# Fitting a nanobody to ribosomal protein bL25

How does a binder grip a surface where small hydrophobic side chains lie among charges and exposed backbone? It must cover the greasy parts while giving polar groups partners to replace the water they lose. Here the target is the L25 domain of bacterial large ribosomal subunit protein bL25, and the binder is a nanobody.

Target: MAESTIIKLNAKERETDKNPRQIRAQGFIPATVYGKGMDSKNVQICAHEFEMSTRNNRDAVFELNVGSEKYNVVIQELQKNYSTNQVLNIEFKLA

Starting nanobody: DVQLVESGGGLVQPGGSLRLSCAASESILGFRFIAWYRQGPGEQRELVAVIFNSRVTNYADSVKGRFTISRDNAKNMVYLLMSNLRPEDTAVYYCNRSADSPWGQGTQVTVSS

Predicted structure:
């Protein structure tokens, strides 16, 4: 069987002057990264990049690049508007 | 709480192979994934390989093509087959169901001529 590599995703810290609707209007998905040994971090991820990397498969480890920091995470929760297929929010947990 | 016990480590020459075992005290079907991590001398613990309950696997770049993670649901075991070992693979190896769960004692792998 083919092996898969950890999927690399770029993220940036969430813009504090915008609400989640505004963030999504700019093509980003609001997300949170959390786990033991770190403070929760609010980030945002390009929706197109995320959609291309996941293709409806939630079983994967992602390497989130947030500035100079890297986190290995899994998707813990994903909220989606099923009538539009838009991903609304992602919770990433350290793997 | 489920206990995961690592075993199978040892001293091996470069280019050699080892198979590590991760024995669970309960059914591993209840875990979304089980992963192997390693921590070298003076280094931070790093994720090495993951196997999901769906049997999807992911590998760190540094070990892809050399290491194979597998699971035996009937025996509640997860394995890490390590091939073509290098001195930089020297580390204590841990299996865990997440970085948030308590760590076991690990199993030492030493690759040395």
């Amino acid at each position: 069987m083919a092996e898969s590599t950890i999927i690399k995703l770029n993220a940036k810290e969430r813009e504090t002057d915008k609400n989640p609707r505004q963030i999504r209007a700019q093509g980003f998905i609001p997300a949170t990264v959390y786990g033991k040994g770190m403070d929760s971090k609010n980030v945002q991820i390009c929706a197109h990049e995320f959609e291309m990397s996941t293709r409806n498969n939630r079983d994967a480890v992602f390497e989130l690049n947030v500035g100079s920091e890297k986190y290995n995470v899994v998707i813990q929760e994903l909220q989606k508007n099923y009538s539009t297929n838009q991903v609304l929010n992602i919770e990433f947990k350290l793997a | 709480d489920v206990q995961l016990v690592e075993s199978g480590g040892g001293l091996v020459q470069p280019g050699g192979s080892l198979r590590l075992s991760c024995a669970a005290s309960e059914s591993i079907l209840g875990f979304r994934f089980i992963a192997w991590y390693r921590q070298g001398p003076g280094e931070q613990r790093e994720l090495v390989a993951v196997i999901f309950n769906s049997r999807v696997t992911n590998y760190a770049d540094s070990v892809k093509g050399r290491f194979t993670i597998s699971r035996d649901n009937a025996k509640n075991m997860v394995y890490l087959l390590m091939s073509n070992l290098r001195p930089e693979d020297t580390a204590v190896y841990y299996c865990n169901r997440s970085a948030d769960s308590p760590w076991g004692q690990g199993t030492q792998v030493t690759v040395s001529s």

Numbering runs sequentially along each chain, rather than by an antibody scheme. All structures and effects on binding come from computer predictions, not measurements. Each round makes replacements in the baseline, the best design so far.

## Round 1: leucine in place of Phe52, valine in place of Thr57

In the binder's CDR2 loop, Phe52 rests against target Asp59, Ala60, Val61 and Val74, while Thr57's backbone hydrogen-bonds to target Ser4. The pair appears to compromise predicted binding severely. No reliable pose emerges; perhaps leucine cannot cover what the ring does.

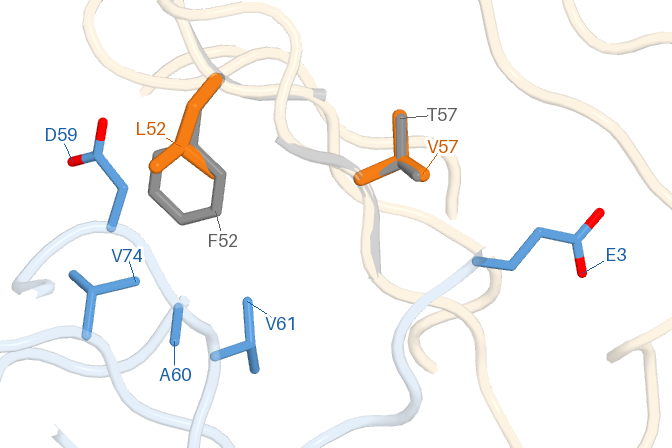
Leu52 and Val57 overlaid on the earlier pose near target Glu3, Asp59 and Val61, with old side chains gray, new ones orange and target residues blue. Each close-up shows one of several predicted models, with close polar atoms joined by dashes; the discussion ignores those that don't recur across predictions.

## Round 2: alanine in place of Phe52, glutamine in place of Val56

Phe52 covers the same patch, and nearby Val56 touches target Asp59. Compared with the baseline, the variant is predicted to lose much affinity. Its placement is uncertain. Alanine probably leaves a gap, though glutamine may contribute.

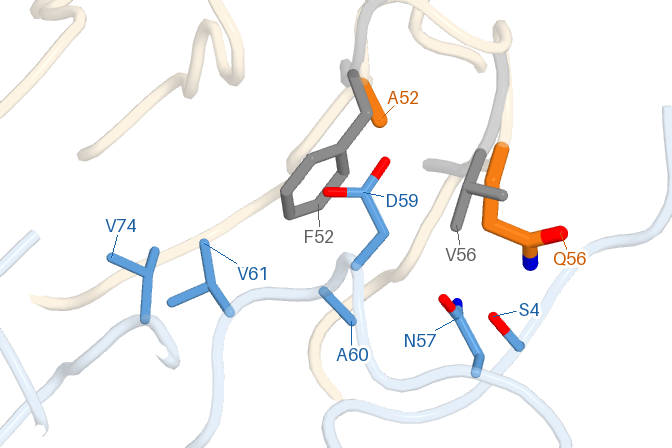
Ala52 and Gln56 with target Asp59, Ala60, Val61 and Val74.

## Round 3: glutamine in place of Asn58, alanine in place of Ser101

CDR2's Asn58 hydrogen-bonds to target Ser4 and the Val61 backbone, and packs against Ile6 and Val61. Ser101, in CDR3, has no steady contact. Predicted binding improves, and this becomes the baseline.

Gln58 keeps the Val61 contacts and reaches target Ala60, while binder Leu47 picks up target Ile6. The Ser4 bond and a few neighboring contacts go. Ala101 stays off the target, so glutamine's reach is the likelier, though unproven, cause.

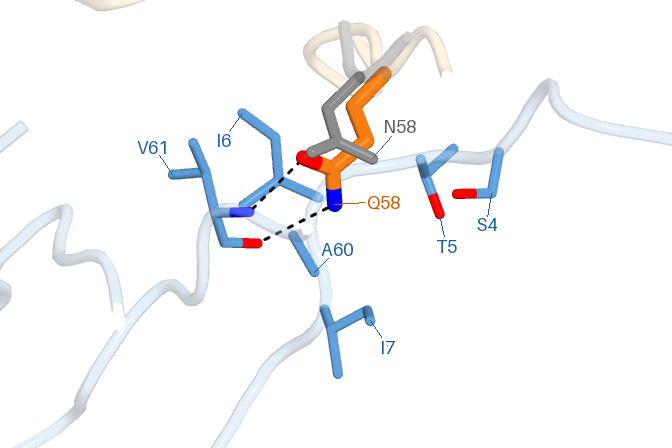
Gln58 with target Ser4, Ile6, Ala60 and Val61.

## Round 4: isoleucine in place of Arg32, methionine in place of Ala99

CDR1's Arg32 forms a salt bridge with target Asp59 and hydrogen-bonds to the backbone of target Arg58 and Ile75. CDR3's Ala99 touches target Leu94. The computed effect is strongly unfavorable, with no dependable pose. Isoleucine cannot supply those polar bonds, and methionine may crowd its site.

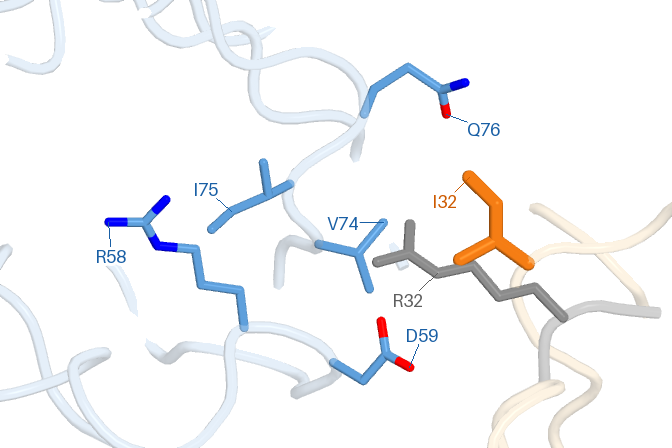
Ile32 with target Arg58, Asp59 and Ile75.

## Round 5: histidine in place of Phe52, leucine in place of Gln58

Both original residues contact target Ala60 and Val61; Phe52 also meets target Asp59, and Gln58 bonds to the Val61 backbone. Afterward, the binder is expected to bind far more loosely. The model finds no convincing pose. Histidine is smaller and more polar, and leucine's side chain cannot hydrogen-bond; either could matter.

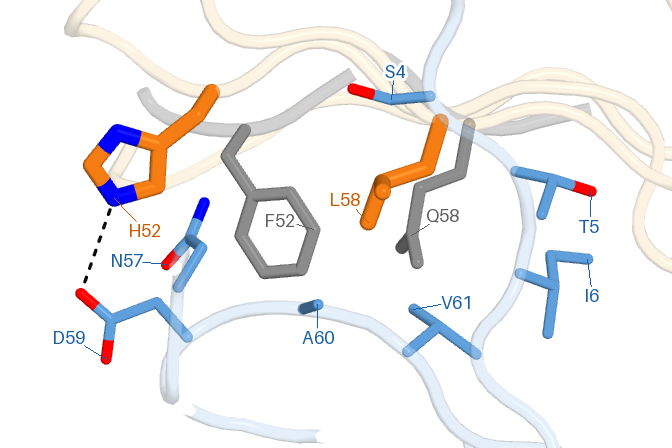
His52 and Leu58 with target Asp59, Ala60 and Val61.

## Round 6: phenylalanine in place of Gln58, tryptophan in place of Asp100

Gln58 sits against target Ala60 and Val61. CDR3's Asp100 bonds to the backbone of target Lys36 and forms a salt bridge with target Lys93. These replacements appear to damage modelled binding badly. No pose is trustworthy, plausibly because bulky rings displace two polar anchors.

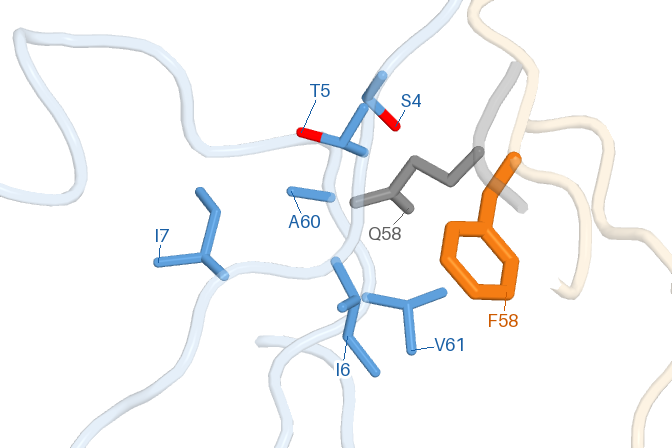
Phe58 with target Ile6, Ala60 and Val61.

## Round 7: glycine in place of Ala99, phenylalanine in place of Asp100

Ala99 touches target Leu94, and Asp100 engages target Lys36 and Lys93. Affinity is predicted to fall far below the baseline's. Gly99 only grazes target Ala95, while Phe100 leans on Lys36 without the hydrogen bond or salt bridge. Packing alone seems a poor substitute, although glycine may also loosen the loop.

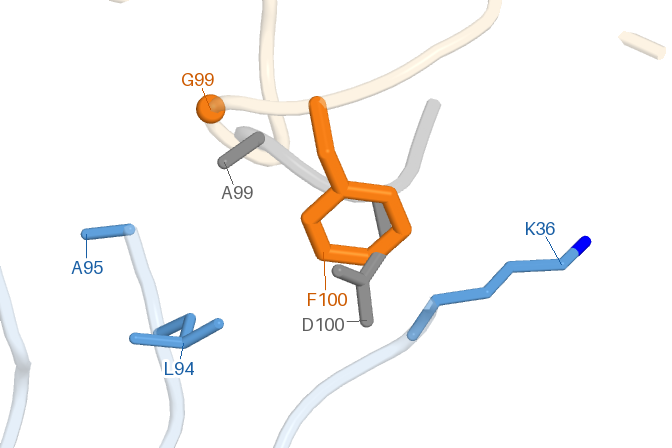
Gly99 and Phe100 with target Lys36, Leu94 and Ala95, the old binder overlaid on the new pose.

## Round 8: tyrosine in place of Phe33, tryptophan in place of Phe52

CDR1's Phe33 lies against target Val74 and Ala95, and Phe52 against target Asp59, Ala60 and Val61. Computed binding holds roughly steady, so the baseline stays.

Tyr33 keeps both contacts, and Trp52 trades Val61 for Val74. Binder Tyr37 gains a bond to the target Ala95 backbone, but binder Arg32 and Ser54 each lose a hydrogen bond. Gains and losses may cancel.

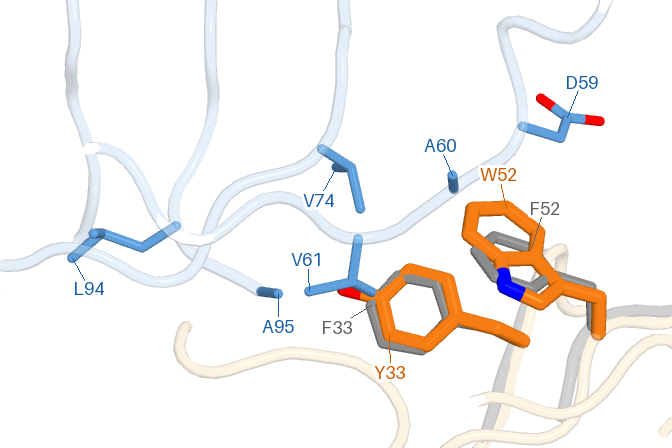
Tyr33 and Trp52 with target Asp59, Ala60, Val74 and Ala95.

## Round 9: tyrosine in place of Phe33, glycine in place of Ser98

Phe33 covers target Val74 and Ala95, while CDR3's Ser98 just brushes Ala95. The predicted effect is favorable, and both replacements carry forward. Their own contacts are unchanged, but binder Asp100 now also packs against target Lys93. That also happens in round 8, hinting that Tyr33 encourages it; glycine may help the loop settle.

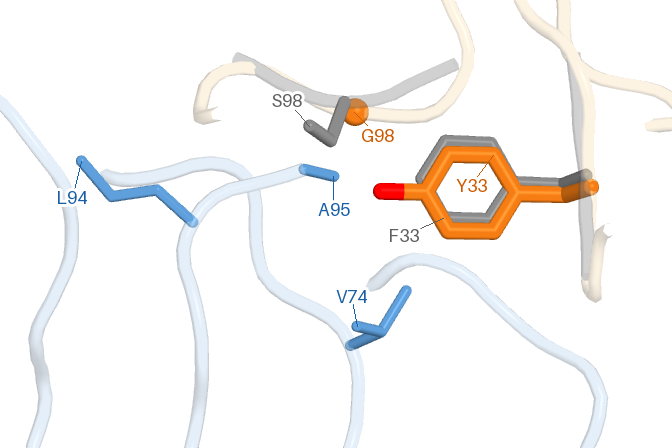
Tyr33 and Gly98 with target Val74, Leu94 and Ala95.

## Round 10: alanine in place of Thr57, tryptophan in place of Tyr59

These CDR2 residues pair backbone to backbone with the target's N-terminal stretch, Thr57 with Ser4 and Tyr59 with Ser4 and Ile6. Tyr59 also touches target Glu3. The variant is expected to bind about as before and is not kept.

The pairing survives and extends to target Ala2, and Trp59 spreads onto target Ser4 and Thr5, while binder Leu47 loses target Asn72. Backbone bonding probably explains the tolerance.

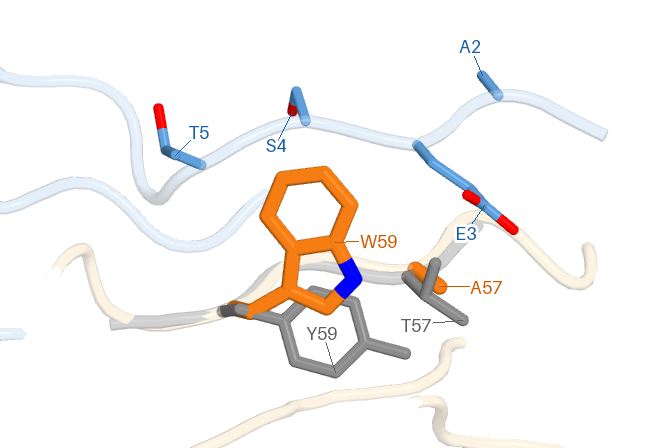
Ala57 and Trp59 with target Ala2, Glu3, Ser4 and Thr5.

## Round 11: asparagine in place of Gln58, serine in place of Gly98

Both restore starting residues. Gln58 here contacts target Thr5, Ile6, Ala60 and Val61, and Gly98 skims target Ala95. The reversal appears to weaken predicted binding. Asn58 regains the target Ser4 bond but lacks the Thr5 and Ala60 packing, and Ser98 makes no steady contact. This fits a preference for glutamine without isolating it.

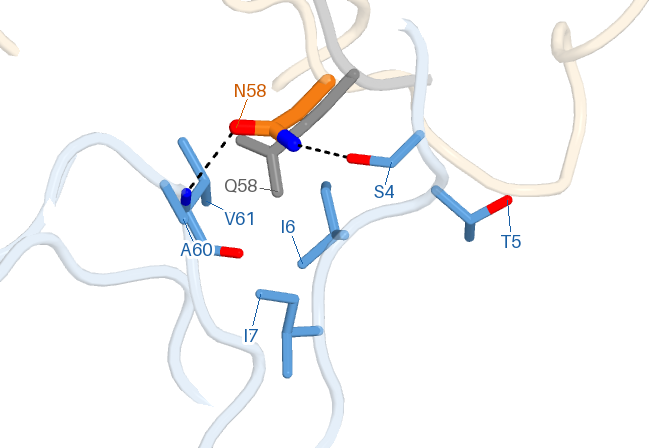
Asn58 with target Ser4, Thr5, Ile6, Ala60 and Val61.

## Round 12: phenylalanine in place of Tyr59, arginine in place of Asp100

Tyr59 lies along target Glu3, Ser4 and Ile6. Asp100 packs against target Gly35, Lys36 and Lys93, bonding to both lysines. Relative to the baseline, the pair is predicted to reduce affinity. Phe59 preserves its contacts. Arg100 keeps the packing but loses both polar bonds and brings positive charge beside Lys93, the likelier problem.

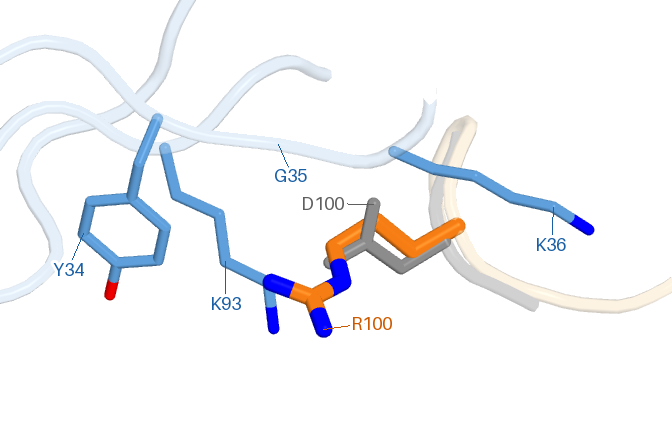
Arg100 with target Gly35, Lys36 and Lys93.

## Round 13: arginine in place of Tyr33, glutamate in place of Asp100

Tyr33 covers target Val74 and Ala95, and Asp100 links target Lys36 and Lys93. Modelled binding deteriorates sharply. Arg33 loses Ala95; Glu100 keeps the salt bridge but loses the Lys36 backbone bond and Gly35 contact. Glutamate may be too long, or arginine unsuited to a hydrophobic patch.

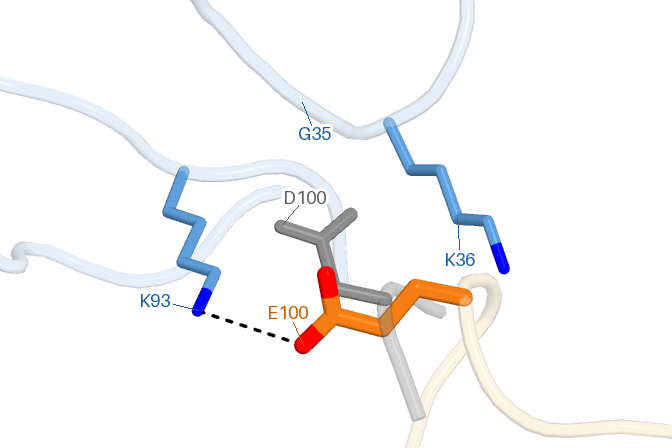
Glu100 with target Gly35, Lys36 and Lys93.

## Round 14: isoleucine in place of both Phe52 and Val56

Phe52 spans target Asp59, Ala60 and Val61, while Val56 lightly touches target Asn57 and Asp59. The computed effect is highly unfavorable. Ile52 reaches only Ala60, Ile56 merely grazes Asn57, and binder Ser54 loses its bond to Asp59. A branched side chain seems unable to match the ring's coverage.

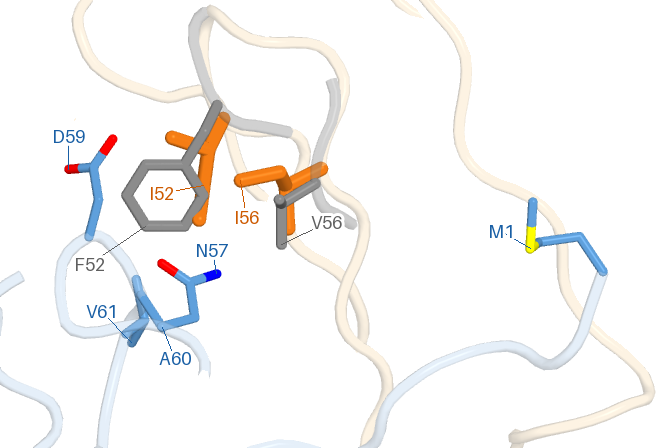
Ile52 and Ile56 with target Asn57, Asp59, Ala60 and Val61.

## Round 15: tryptophan in place of Phe52, asparagine in place of Val56

Again, Phe52 covers target Asp59 through Val61, and Val56 makes only glancing contacts. After these replacements, the binder is expected to bind tighter, giving a new baseline.

Trp52 contacts target Asp59, Ala60 and Val74, and Asn56 packs against target Ala2 and bonds to its backbone, though binder Ser54 loses its Asp59 bond. Since round 8's pair with Trp52 is neutral, Asn56 may be decisive, but the backgrounds differ.

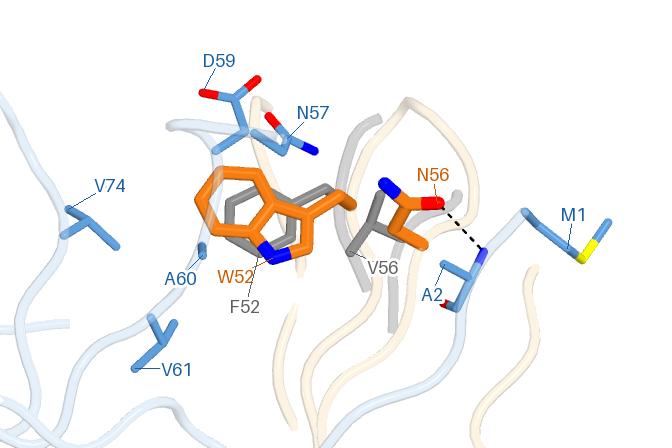
Trp52 and Asn56 with target Ala2, Asp59, Ala60 and Val74.

## Round 16: serine in place of Trp52, threonine in place of Tyr59

Trp52 covers target Asp59, Ala60 and Val74; Tyr59 touches target Glu3 and pairs with Ser4 and Ile6. Predicted binding appears to suffer greatly. Ser52 has no lasting contact, and Thr59 retains only the Ser4 pairing. Removing both rings probably strips away too much packing.

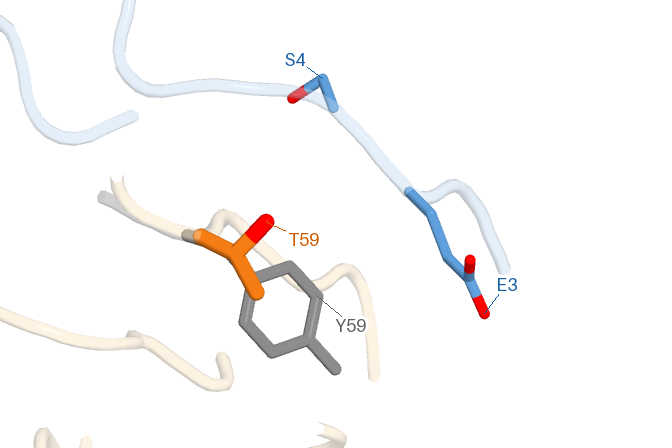
Thr59 with target Glu3 and Ser4.

## The resulting design

The best design comes from round 15. It carries Tyr33, Trp52, Asn56, Gln58, Gly98 and Ala101, and is predicted to bind far better than the start, with a confidently modelled interface.

Final nanobody: DVQLVESGGGLVQPGGSLRLSCAASESILGFRYIAWYRQGPGEQRELVAVIWNSRNTQYADSVKGRFTISRDNAKNMVYLLMSNLRPEDTAVYYCNRGADAPWGQGTQVTVSS

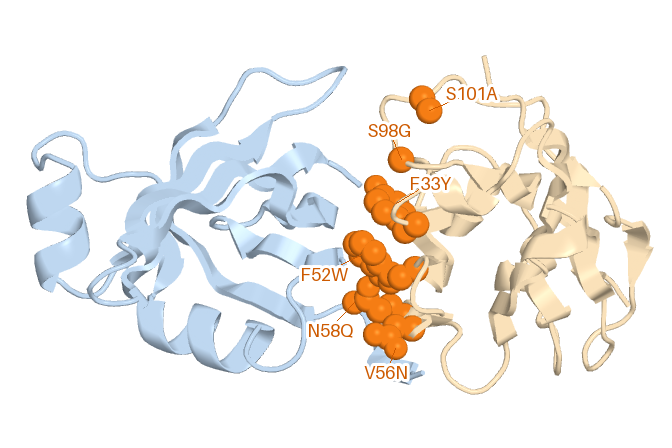
The final complex, with the target pale blue, the binder pale orange and side chains that differ from the start as orange spheres.

## What this target wants

Because replacements come in pairs, these preferences are inferences. The predictions favor a large hydrophobic ring, phenylalanine or tryptophan, at binder position 52 over target Asp59 and Ala60, and an aromatic residue at 33 against target Val74 and Ala95. Binder framework residues Tyr37 and Leu47 extend that packing.

They also favor keeping the backbone of binder positions 57 and 59 paired with the target's N-terminal stretch, with a ring at 59. Alongside, binder Asn56 and Gln58 offer amides suited to the backbone of target Ala2 and Val61. Two charges complete the interface: binder Arg32 facing target Asp59, and binder Asp100 facing target Lys93 and the Lys36 backbone.

The modelled results argue against smaller side chains at binder position 52, hydrophobic replacements at 32 or 58, and bulk, extra length or positive charge at 100.